Engineer: The target is a MIP18 family-like domain-containing protein.

Target sequence: MVTKEEVLEALKAVSDPEIGYDVVNLGLVYDIQINGNRVYIKMTMTAPTCPVTPWILSEAQRVVEELPGVEACDIELVWDPPWNPKMMSDEAKQALNIDY

Starting nanobody: QVQLQESGGGLVQPGGSLRLSCAASGFIFSGYVLSWVRQAPGEGREWVSYIRSFYDEEYYADSVKGRFTIARDNVKNTLYLLMDSLKSDDTAVYYCARAIKVGGPGEGPLEFVVWGQGTQVTVSS

Folding the sequences together gives this model.
Amino acid sequence: MVTKEEVLEALKAVSDPEIGYDVVNLGLVYDIQINGNRVYIKMTMTAPTCPVTPWILSEAQRVVEELPGVEACDIELVWDPPWNPKMMSDEAKQALNIDY
Amino acid sequence: QVQLQESGGGLVQPGGSLRLSCAASGFIFSGYVLSWVRQAPGEGREWVSYIRSFYDEEYYADSVKGRFTIARDNVKNTLYLLMDSLKSDDTAVYYCARAIKVGGPGEGPLEFVVWGQGTQVTVSS
């Protein structure tokens, strides 16, 4: 049975190509629910006008689908709470020269 | 490769019926939000129906309620749109699409992530 930690690790392969950091370190993954072989994820984006959003979401589904024991990965795109830079990991904040 | 292929479009008289099919490859339909979207000549794309399999929920645009039925066959990995009581206003290219639900539960906007190539439905007397 897949774990939330395994799902998060797989999602680190998915980057925002305009920022150059992965969706996990950017703090874009809001929730992970696992029911047997099915994974449900709530994600957001750094801005609602991001033109690469469909690609990022599709790649997130793909990397999770490839995990052993995962039959499907459904993602819901959410805007509440709005993303802000404080949600990034300490590593990402330092690499992007953000002081929080 | 995630792919969607529609079929079943054609020319039909007003009041007639058609069944559209969408075969999926590269993923299992039952875990995703699946939708039908249409585009009439000179207009933007209009969602028609979608199914949210995790909640076993089906949604229909007001323009097609009571006339269209979305269905799927999990064994064949195929999505269907059963269209009855067709009208000239239903003339459009119909697309099958895998989507991401935007916002919380219930009816709401979709972000479309995989598109089929479309199948033409023409309703004329």
């Amino acid at each position: 049975m897949v774990t939330k930690e395994e799902v998060l690790e797989a999602l680190k392969a998915v980057s925002d190509p305009e920022i150059g950091y992965d969706v996990v370190n950017l703090g874009l993954v809001y929730d992970i629910q696992i029911n047997g072989n099915r994974v449900y994820i709530k994600m957001t984006m750094t801005a609602p006008t991001c033109p690469v959003t469909p690609w990022i979401l599709s790649e997130a589904q793909r990397v999770v689908e490839e995990l052993p024991g995962v039959e499907a990965c459904d993602i819901e795109l959410v805007w509440d709470p709005p993303w802000n830079p404080k949600m990034m990991s300490d590593e990402a904040k330092q690499a992007l020269n953000i002081d929080y | 490769q995630v792919q969607l292929q529609e079929s079943g479009g054609g020319l039909v008289q007003p009041g007639g019926s058609l069944r559209l099919s969408c075969a999926a490859s590269g993923f299992i339909f039952s875990g995703y939000v699946l939708s039908w979207v249409r585009q009439a000549p000179g207009e933007g794309r209009e969602w028609v129906s979608y199914i949210r399999s995790f909640y076993d929920e089906e949604y229909y645009a007001d323009s097609v309620k009571g006339r269209f039925t979305i269905a799927r066959d999990n064994v064949k990995n195929t999505l269907y749109l059963l269209m009855d009581s067709l009208k000239s206003d239903d003339t459009a290219v119909y697309y099958c699409a895998r989507a991401i639900k935007v916002g919380g539960p219930g009816e709401g906007p979709l972000e479309f992530v995989v598109w089929g190539q479309g199948t033409q439905v023409t309703v004329s007397s």

Analyst: All structures and changes in binding discussed here are computed predictions, unconfirmed by measurement.

Engineer: With the starting nanobody as the baseline, what do I100->M and V113->E in CDR3 do?

Analyst: They are expected to hurt. In the baseline, I100 rests against the target's L57, I75, E76 and L77, and V113 against its P54. The mutant has no reliable pose, but a flexible methionine and a charged glutamate may suit this largely nonpolar surface less well.

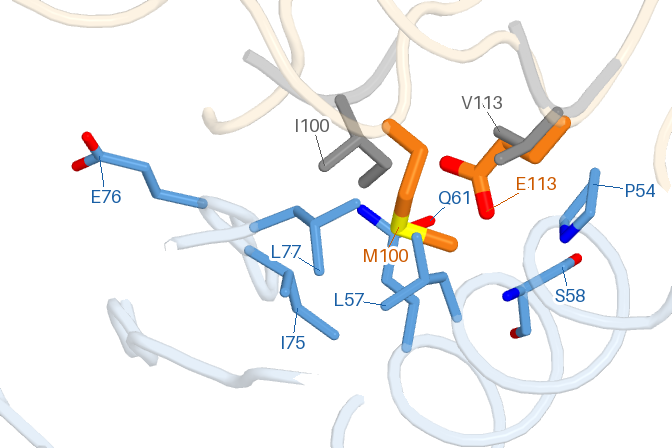
I100->M and V113->E are overlaid on the baseline pose near target P54, L57 and I75, with old side chains gray, new ones orange and target residues blue. The close-ups each come from a single predicted structure, whose polar contacts are dashed; some don't hold up in repeat predictions, and the text doesn't count them.

Engineer: What about R98->G with I100->V?

Analyst: This mutant is predicted to bind worse. R98 in CDR3 hydrogen-bonds to target Q61 and forms a salt bridge with target E65. A glycine has no side chain to do either, and valine shortens the reach of position 100. Either loss could matter, though the new arrangement is uncertain.

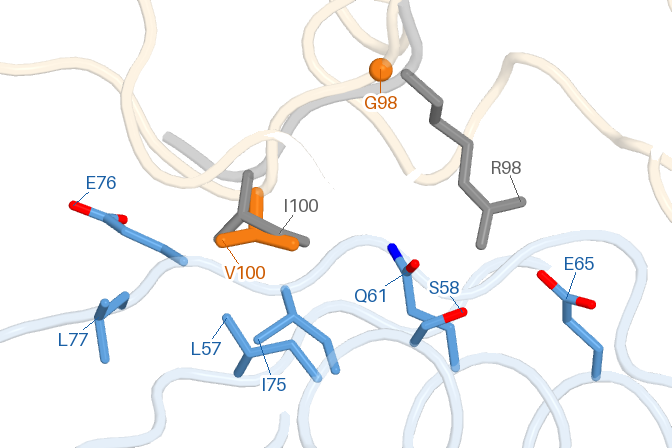
R98->G and I100->V are shown on the baseline pose near target L57, Q61 and E65.

Engineer: And G31->Q in CDR1 with R52->S in CDR2?

Analyst: The predicted effect is negative. G31 only grazes the target's R38, A72 and D74, while R52 pairs with its E76. Serine cannot keep that salt bridge, and glutamine may crowd the site, but there is no dependable model to check.

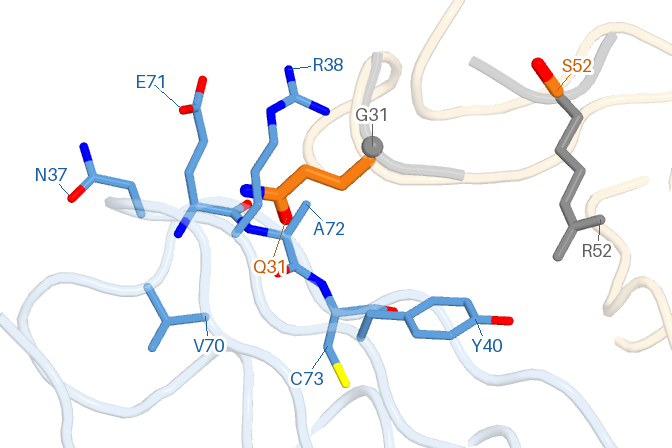
G31->Q and R52->S are placed on the baseline pose near target R38, Y40 and A72.

Engineer: How does S30->W with K101->T fare?

Analyst: It is inferior by the score, and its placement is unclear. S30 in CDR1 hydrogen-bonds to target R38 through both backbone and side chain, and tryptophan replaces its small hydroxyl with a bulky ring. K101 in CDR3 bonds backbone to backbone with target L77, which threonine could in principle preserve.

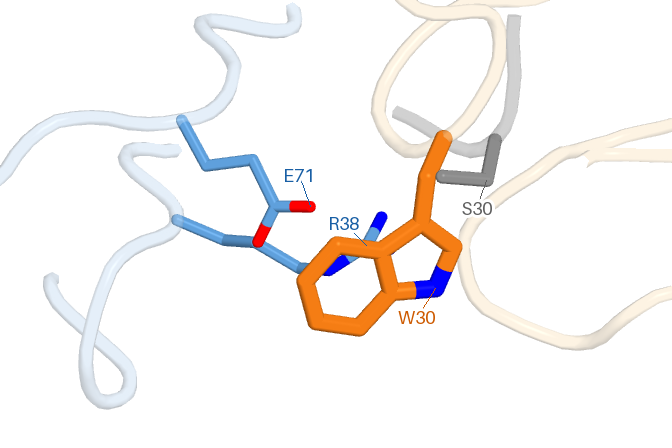
S30->W is overlaid on the baseline pose beside target R38 and E71.

Engineer: What happens with R98->Q and V102->W?

Analyst: Together they are predicted to be deleterious. Glutamine lacks the charge that pairs R98 with target E65, and tryptophan may be too large where V102 lies against target L77. Without a trustworthy pose, both explanations are tentative.

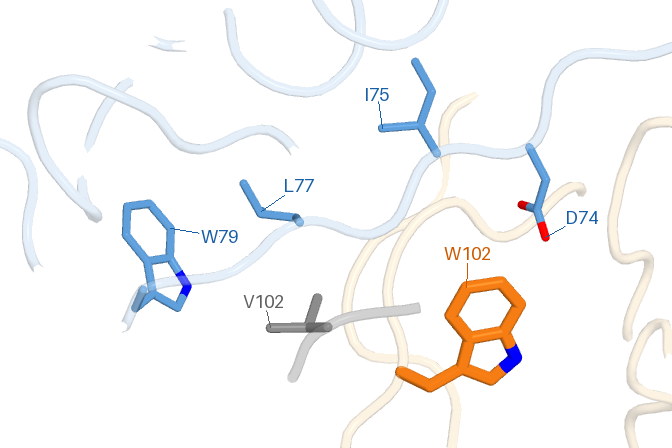
V102->W is shown on the baseline pose near target I75, L77 and W79.

Engineer: What does Y55->F in CDR2 do?

Analyst: It is expected to help greatly, and becomes the baseline. Y55 hardly reaches target Y40, whereas F55 packs against it. The neighbouring binder residue F54 gains contacts with the target's Q33, N35 and V39, although binder I100 loses target I75 and E76. Removing the hydroxyl probably lets both CDR2 rings settle onto the target's strands.

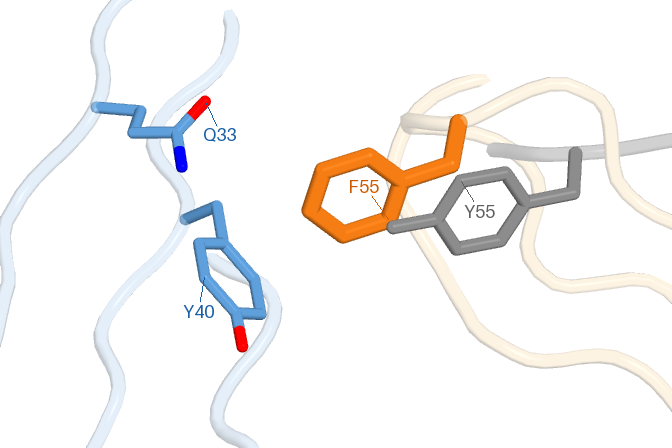
Y55->F is shown with target Q33 and Y40.

Engineer: From there, what about S30->Q and F54->M?

Analyst: That mutant is predicted to bind far worse and cannot be placed reliably. F54 spans the target's Q33, N35, R38, V39 and Y40, a patch that methionine may cover less well than a flat ring. Glutamine also adds bulk where the S30 backbone bonds to target R38.

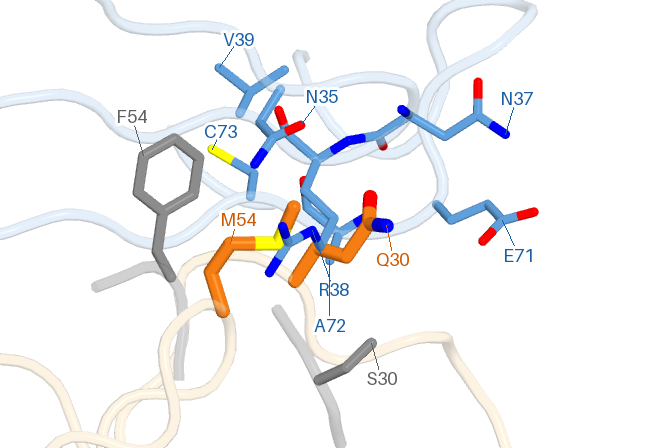
S30->Q and F54->M are overlaid on the baseline pose near target N35, R38 and V39.

Engineer: And G103->E with V113->F, both in CDR3?

Analyst: The predicted effect is positive, so both are carried forward. E103 keeps the backbone bond to target L77, lies against target V78 and hydrogen-bonds to the backbone of target W79 and D80, despite the like charge on D80. V113 has no stable contact in the baseline, while F113 reaches P54 and L57 on the target helix. Binder I100 also regains target I75. Either substitution, or both, could supply the gain.

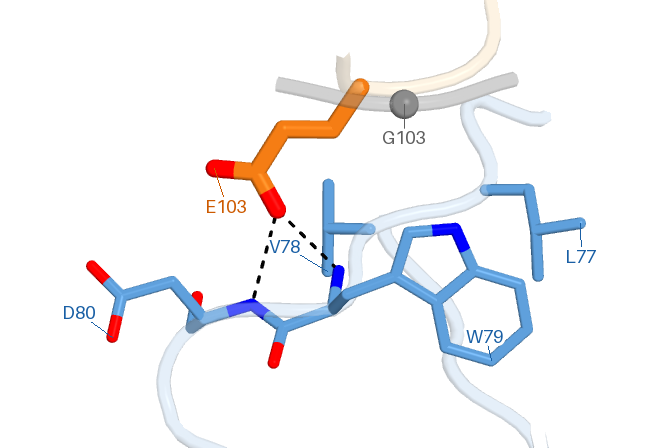
G103->E is shown with target L77, V78, W79 and D80.

Engineer: What does G31->A do by itself?

Analyst: It is expected to hurt badly. Where glycine makes only glancing contact, A31 forms backbone bonds with target E71 and C73. Binder Y32 trades its hold on target A72 and the C73 backbone for packing on target Q61 and E65. Binder S30 loses its bond to target R38, while binder R52 gains a salt bridge to target D74. The methyl group may push CDR1 out of a better arrangement, though these mixed changes don't clearly explain so large a drop.

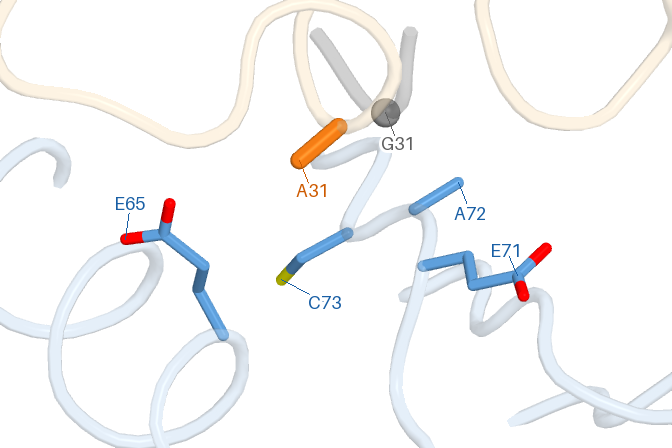
G31->A is shown near target E71, A72 and C73, with the old binder laid onto the new pose.

Engineer: How about Y32->T with K101->I?

Analyst: The pair is far inferior by the score, with no clear pose. Y32 hydrogen-bonds to the target's E65 and C73 backbone while covering its A72 and C73, and threonine is probably too short to do all that. Isoleucine adds branching where K101 lies along target E76 and bonds to target L77.

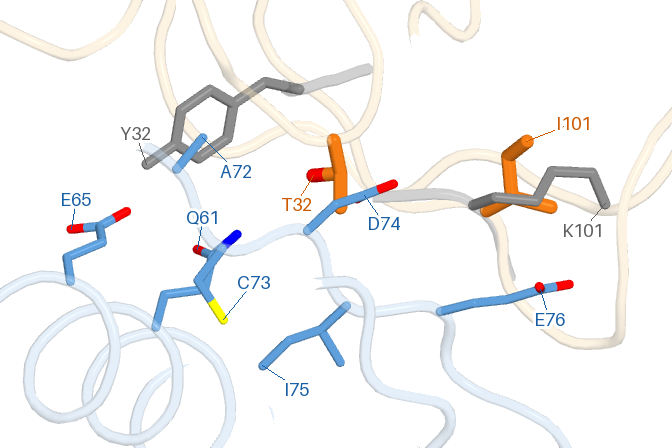
Y32->T and K101->I are placed on the baseline pose near target E65, C73 and E76.

Engineer: What about I100->M alone?

Analyst: It is predicted to be strongly deleterious. I100 sits between L57 on the target helix and I75 on a target strand. Methionine's contacts are unresolved, but it is also hydrophobic, so isoleucine's branched shape seems to matter.

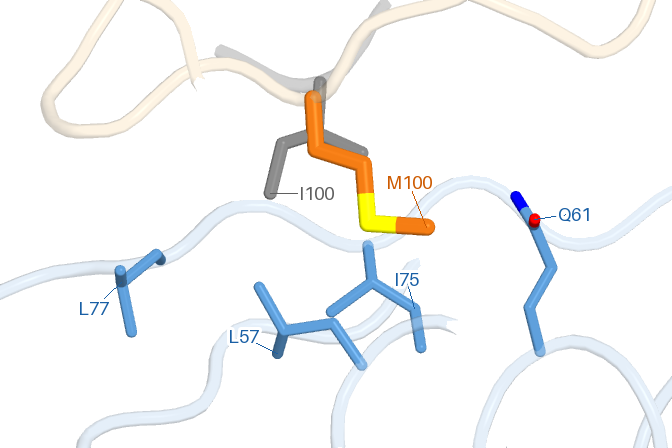
I100->M is shown with target L57, Q61, I75 and L77.

Engineer: And S30->D with F55->M?

Analyst: This mutant is predicted to bind worse. D30 replaces a backbone bond to target R38 with a salt bridge, and binder R52 gains another with target D74. However, M55 loses the ring's contact with target Y40, and binder Y32 shifts its packing from target C73 to E65. The added charge pairs may not make up for the lost aromatic packing.

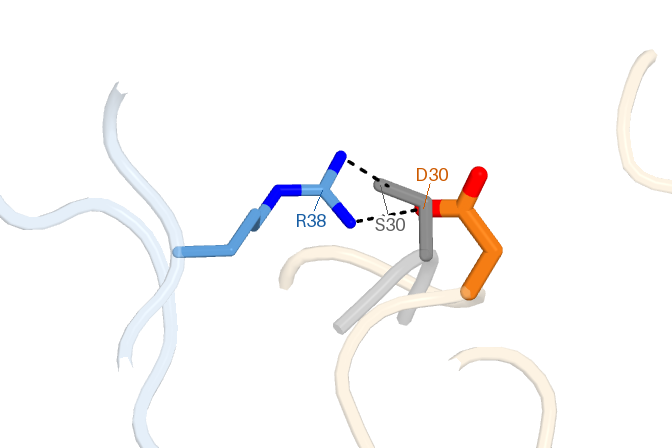
S30->D is shown beside target R38.

Engineer: What do R52->K and E103->Y do?

Analyst: Their predicted effect is strongly negative. Lysine keeps the charge but may not match arginine's geometry against target E76. Tyrosine lacks the carboxylate that probably holds the backbone of target W79 and D80. No reliable pose is available to separate these possibilities.

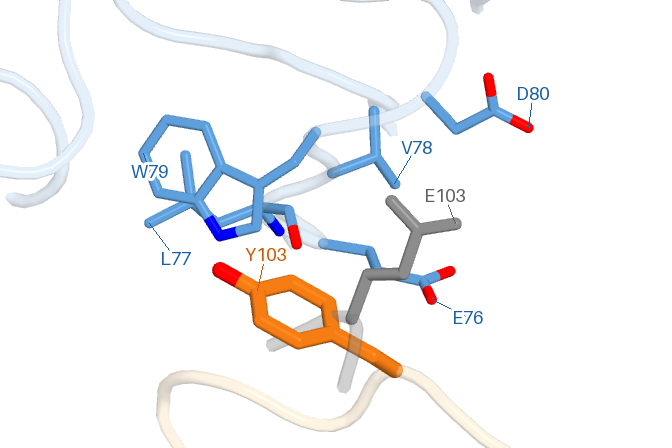
E103->Y is overlaid on the baseline pose near target V78, W79 and D80.

Engineer: How does Y32->G with F113->L compare?

Analyst: It is expected to hurt considerably. G32 has a backbone bond to target C73, but the ring's packing and its bond to target E65 disappear. L113 touches target P54 and S58 instead of P54 and L57. Binder S30 switches from target R38 to the E71 backbone, and binder F54 adds target I34 and D74. Losing either aromatic ring could account for the drop.

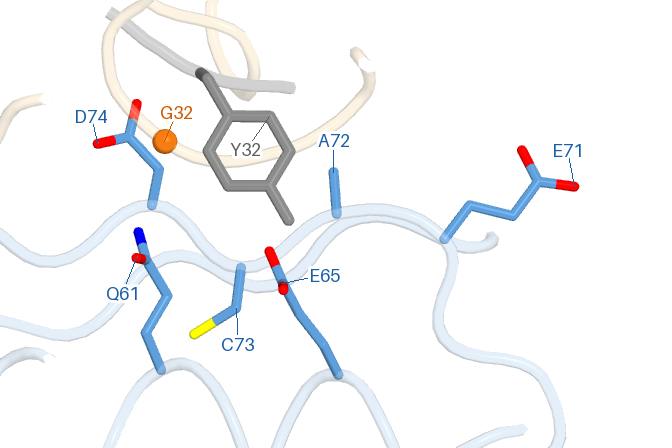
Y32->G is shown with target E65, A72 and C73.

Engineer: What about F29->I in CDR1 with E111->I in CDR3?

Analyst: The pair is predicted to be beneficial and joins the baseline. Position 29 has no stable target contact before or after. E111 has none either, while I111 brushes target L57 and L77, and binder I28 gains target A72. Removing a charge beside those leucines or subtly reshaping CDR1 might help, but the contacts explain little here.

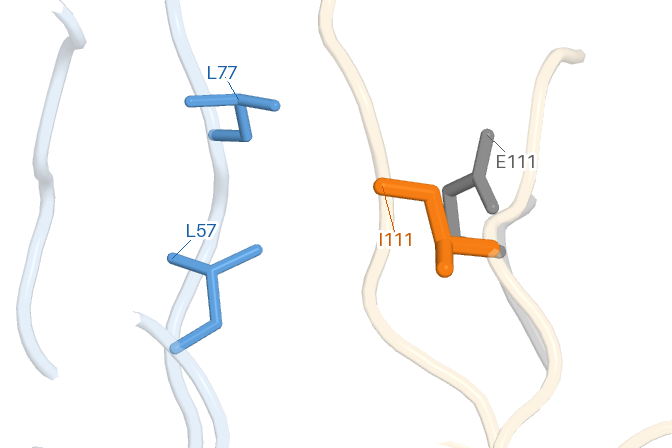
E111->I is shown with target L57 and L77.

Engineer: And I100->D?

Analyst: That mutant is predicted to bind much worse. I100 now nestles against target L57, Q61 and I75. Aspartate gives no dependable pose, plausibly because burying a charge in this mostly nonpolar spot is costly and it lacks isoleucine's shape.

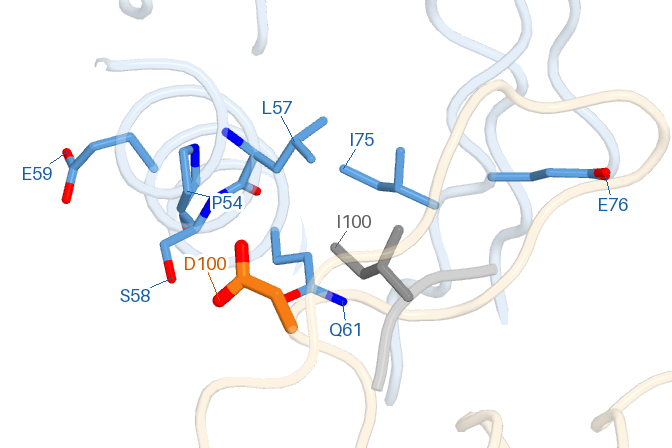
I100->D is overlaid on the baseline pose near target L57, Q61 and I75.

Engineer: Which design ranks highest overall?

Analyst: The one carrying F29->I, Y55->F, G103->E, E111->I and V113->F. It is predicted to bind far better than the start, and its interface is modelled with confidence.

Its sequence is: QVQLQESGGGLVQPGGSLRLSCAASGFIISGYVLSWVRQAPGEGREWVSYIRSFFDEEYYADSVKGRFTIARDNVKNTLYLLMDSLKSDDTAVYYCARAIKVEGPGEGPLIFFVWGQGTQVTVSS

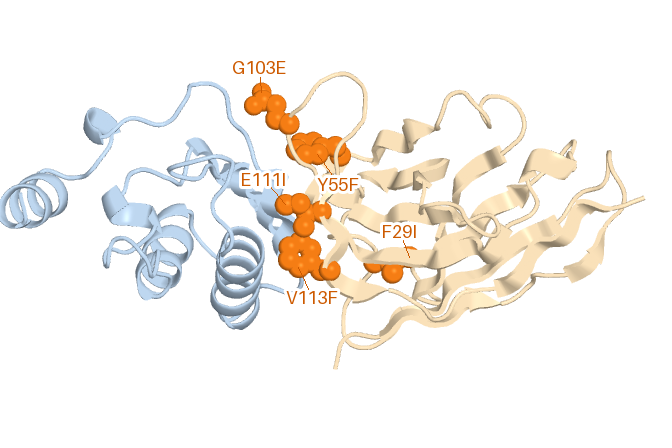
The whole final complex is shown with the target pale blue, the binder pale orange and side chains that differ from the start as orange spheres.

Engineer: So what does this target want from a binder?

Analyst: The predictions favor aromatic rings on the target's strands: binder F54 and F55 around target Y40, and binder Y32 over target A72 and C73. Near target L57, they favor isoleucine at binder position 100. F113 and I111 also appear to suit that nonpolar surface, though neither substitution is assessed alone.

Around this packing, the favored design pairs binder R52 with target E76 and binder R98 with target E65. Binder K101 and E103 bond backbone to backbone with target L77, and E103 also reaches the following target loop. CDR1 stays small at S30 and G31.

The predictions argue most directly against methionine or aspartate at binder position 100, alanine at 31 and tyrosine at 55. Paired substitutions also caution against removing the interface rings or either arginine. Extra hydrogen bonds or salt bridges do not guarantee better predicted binding when existing contacts are lost along the way.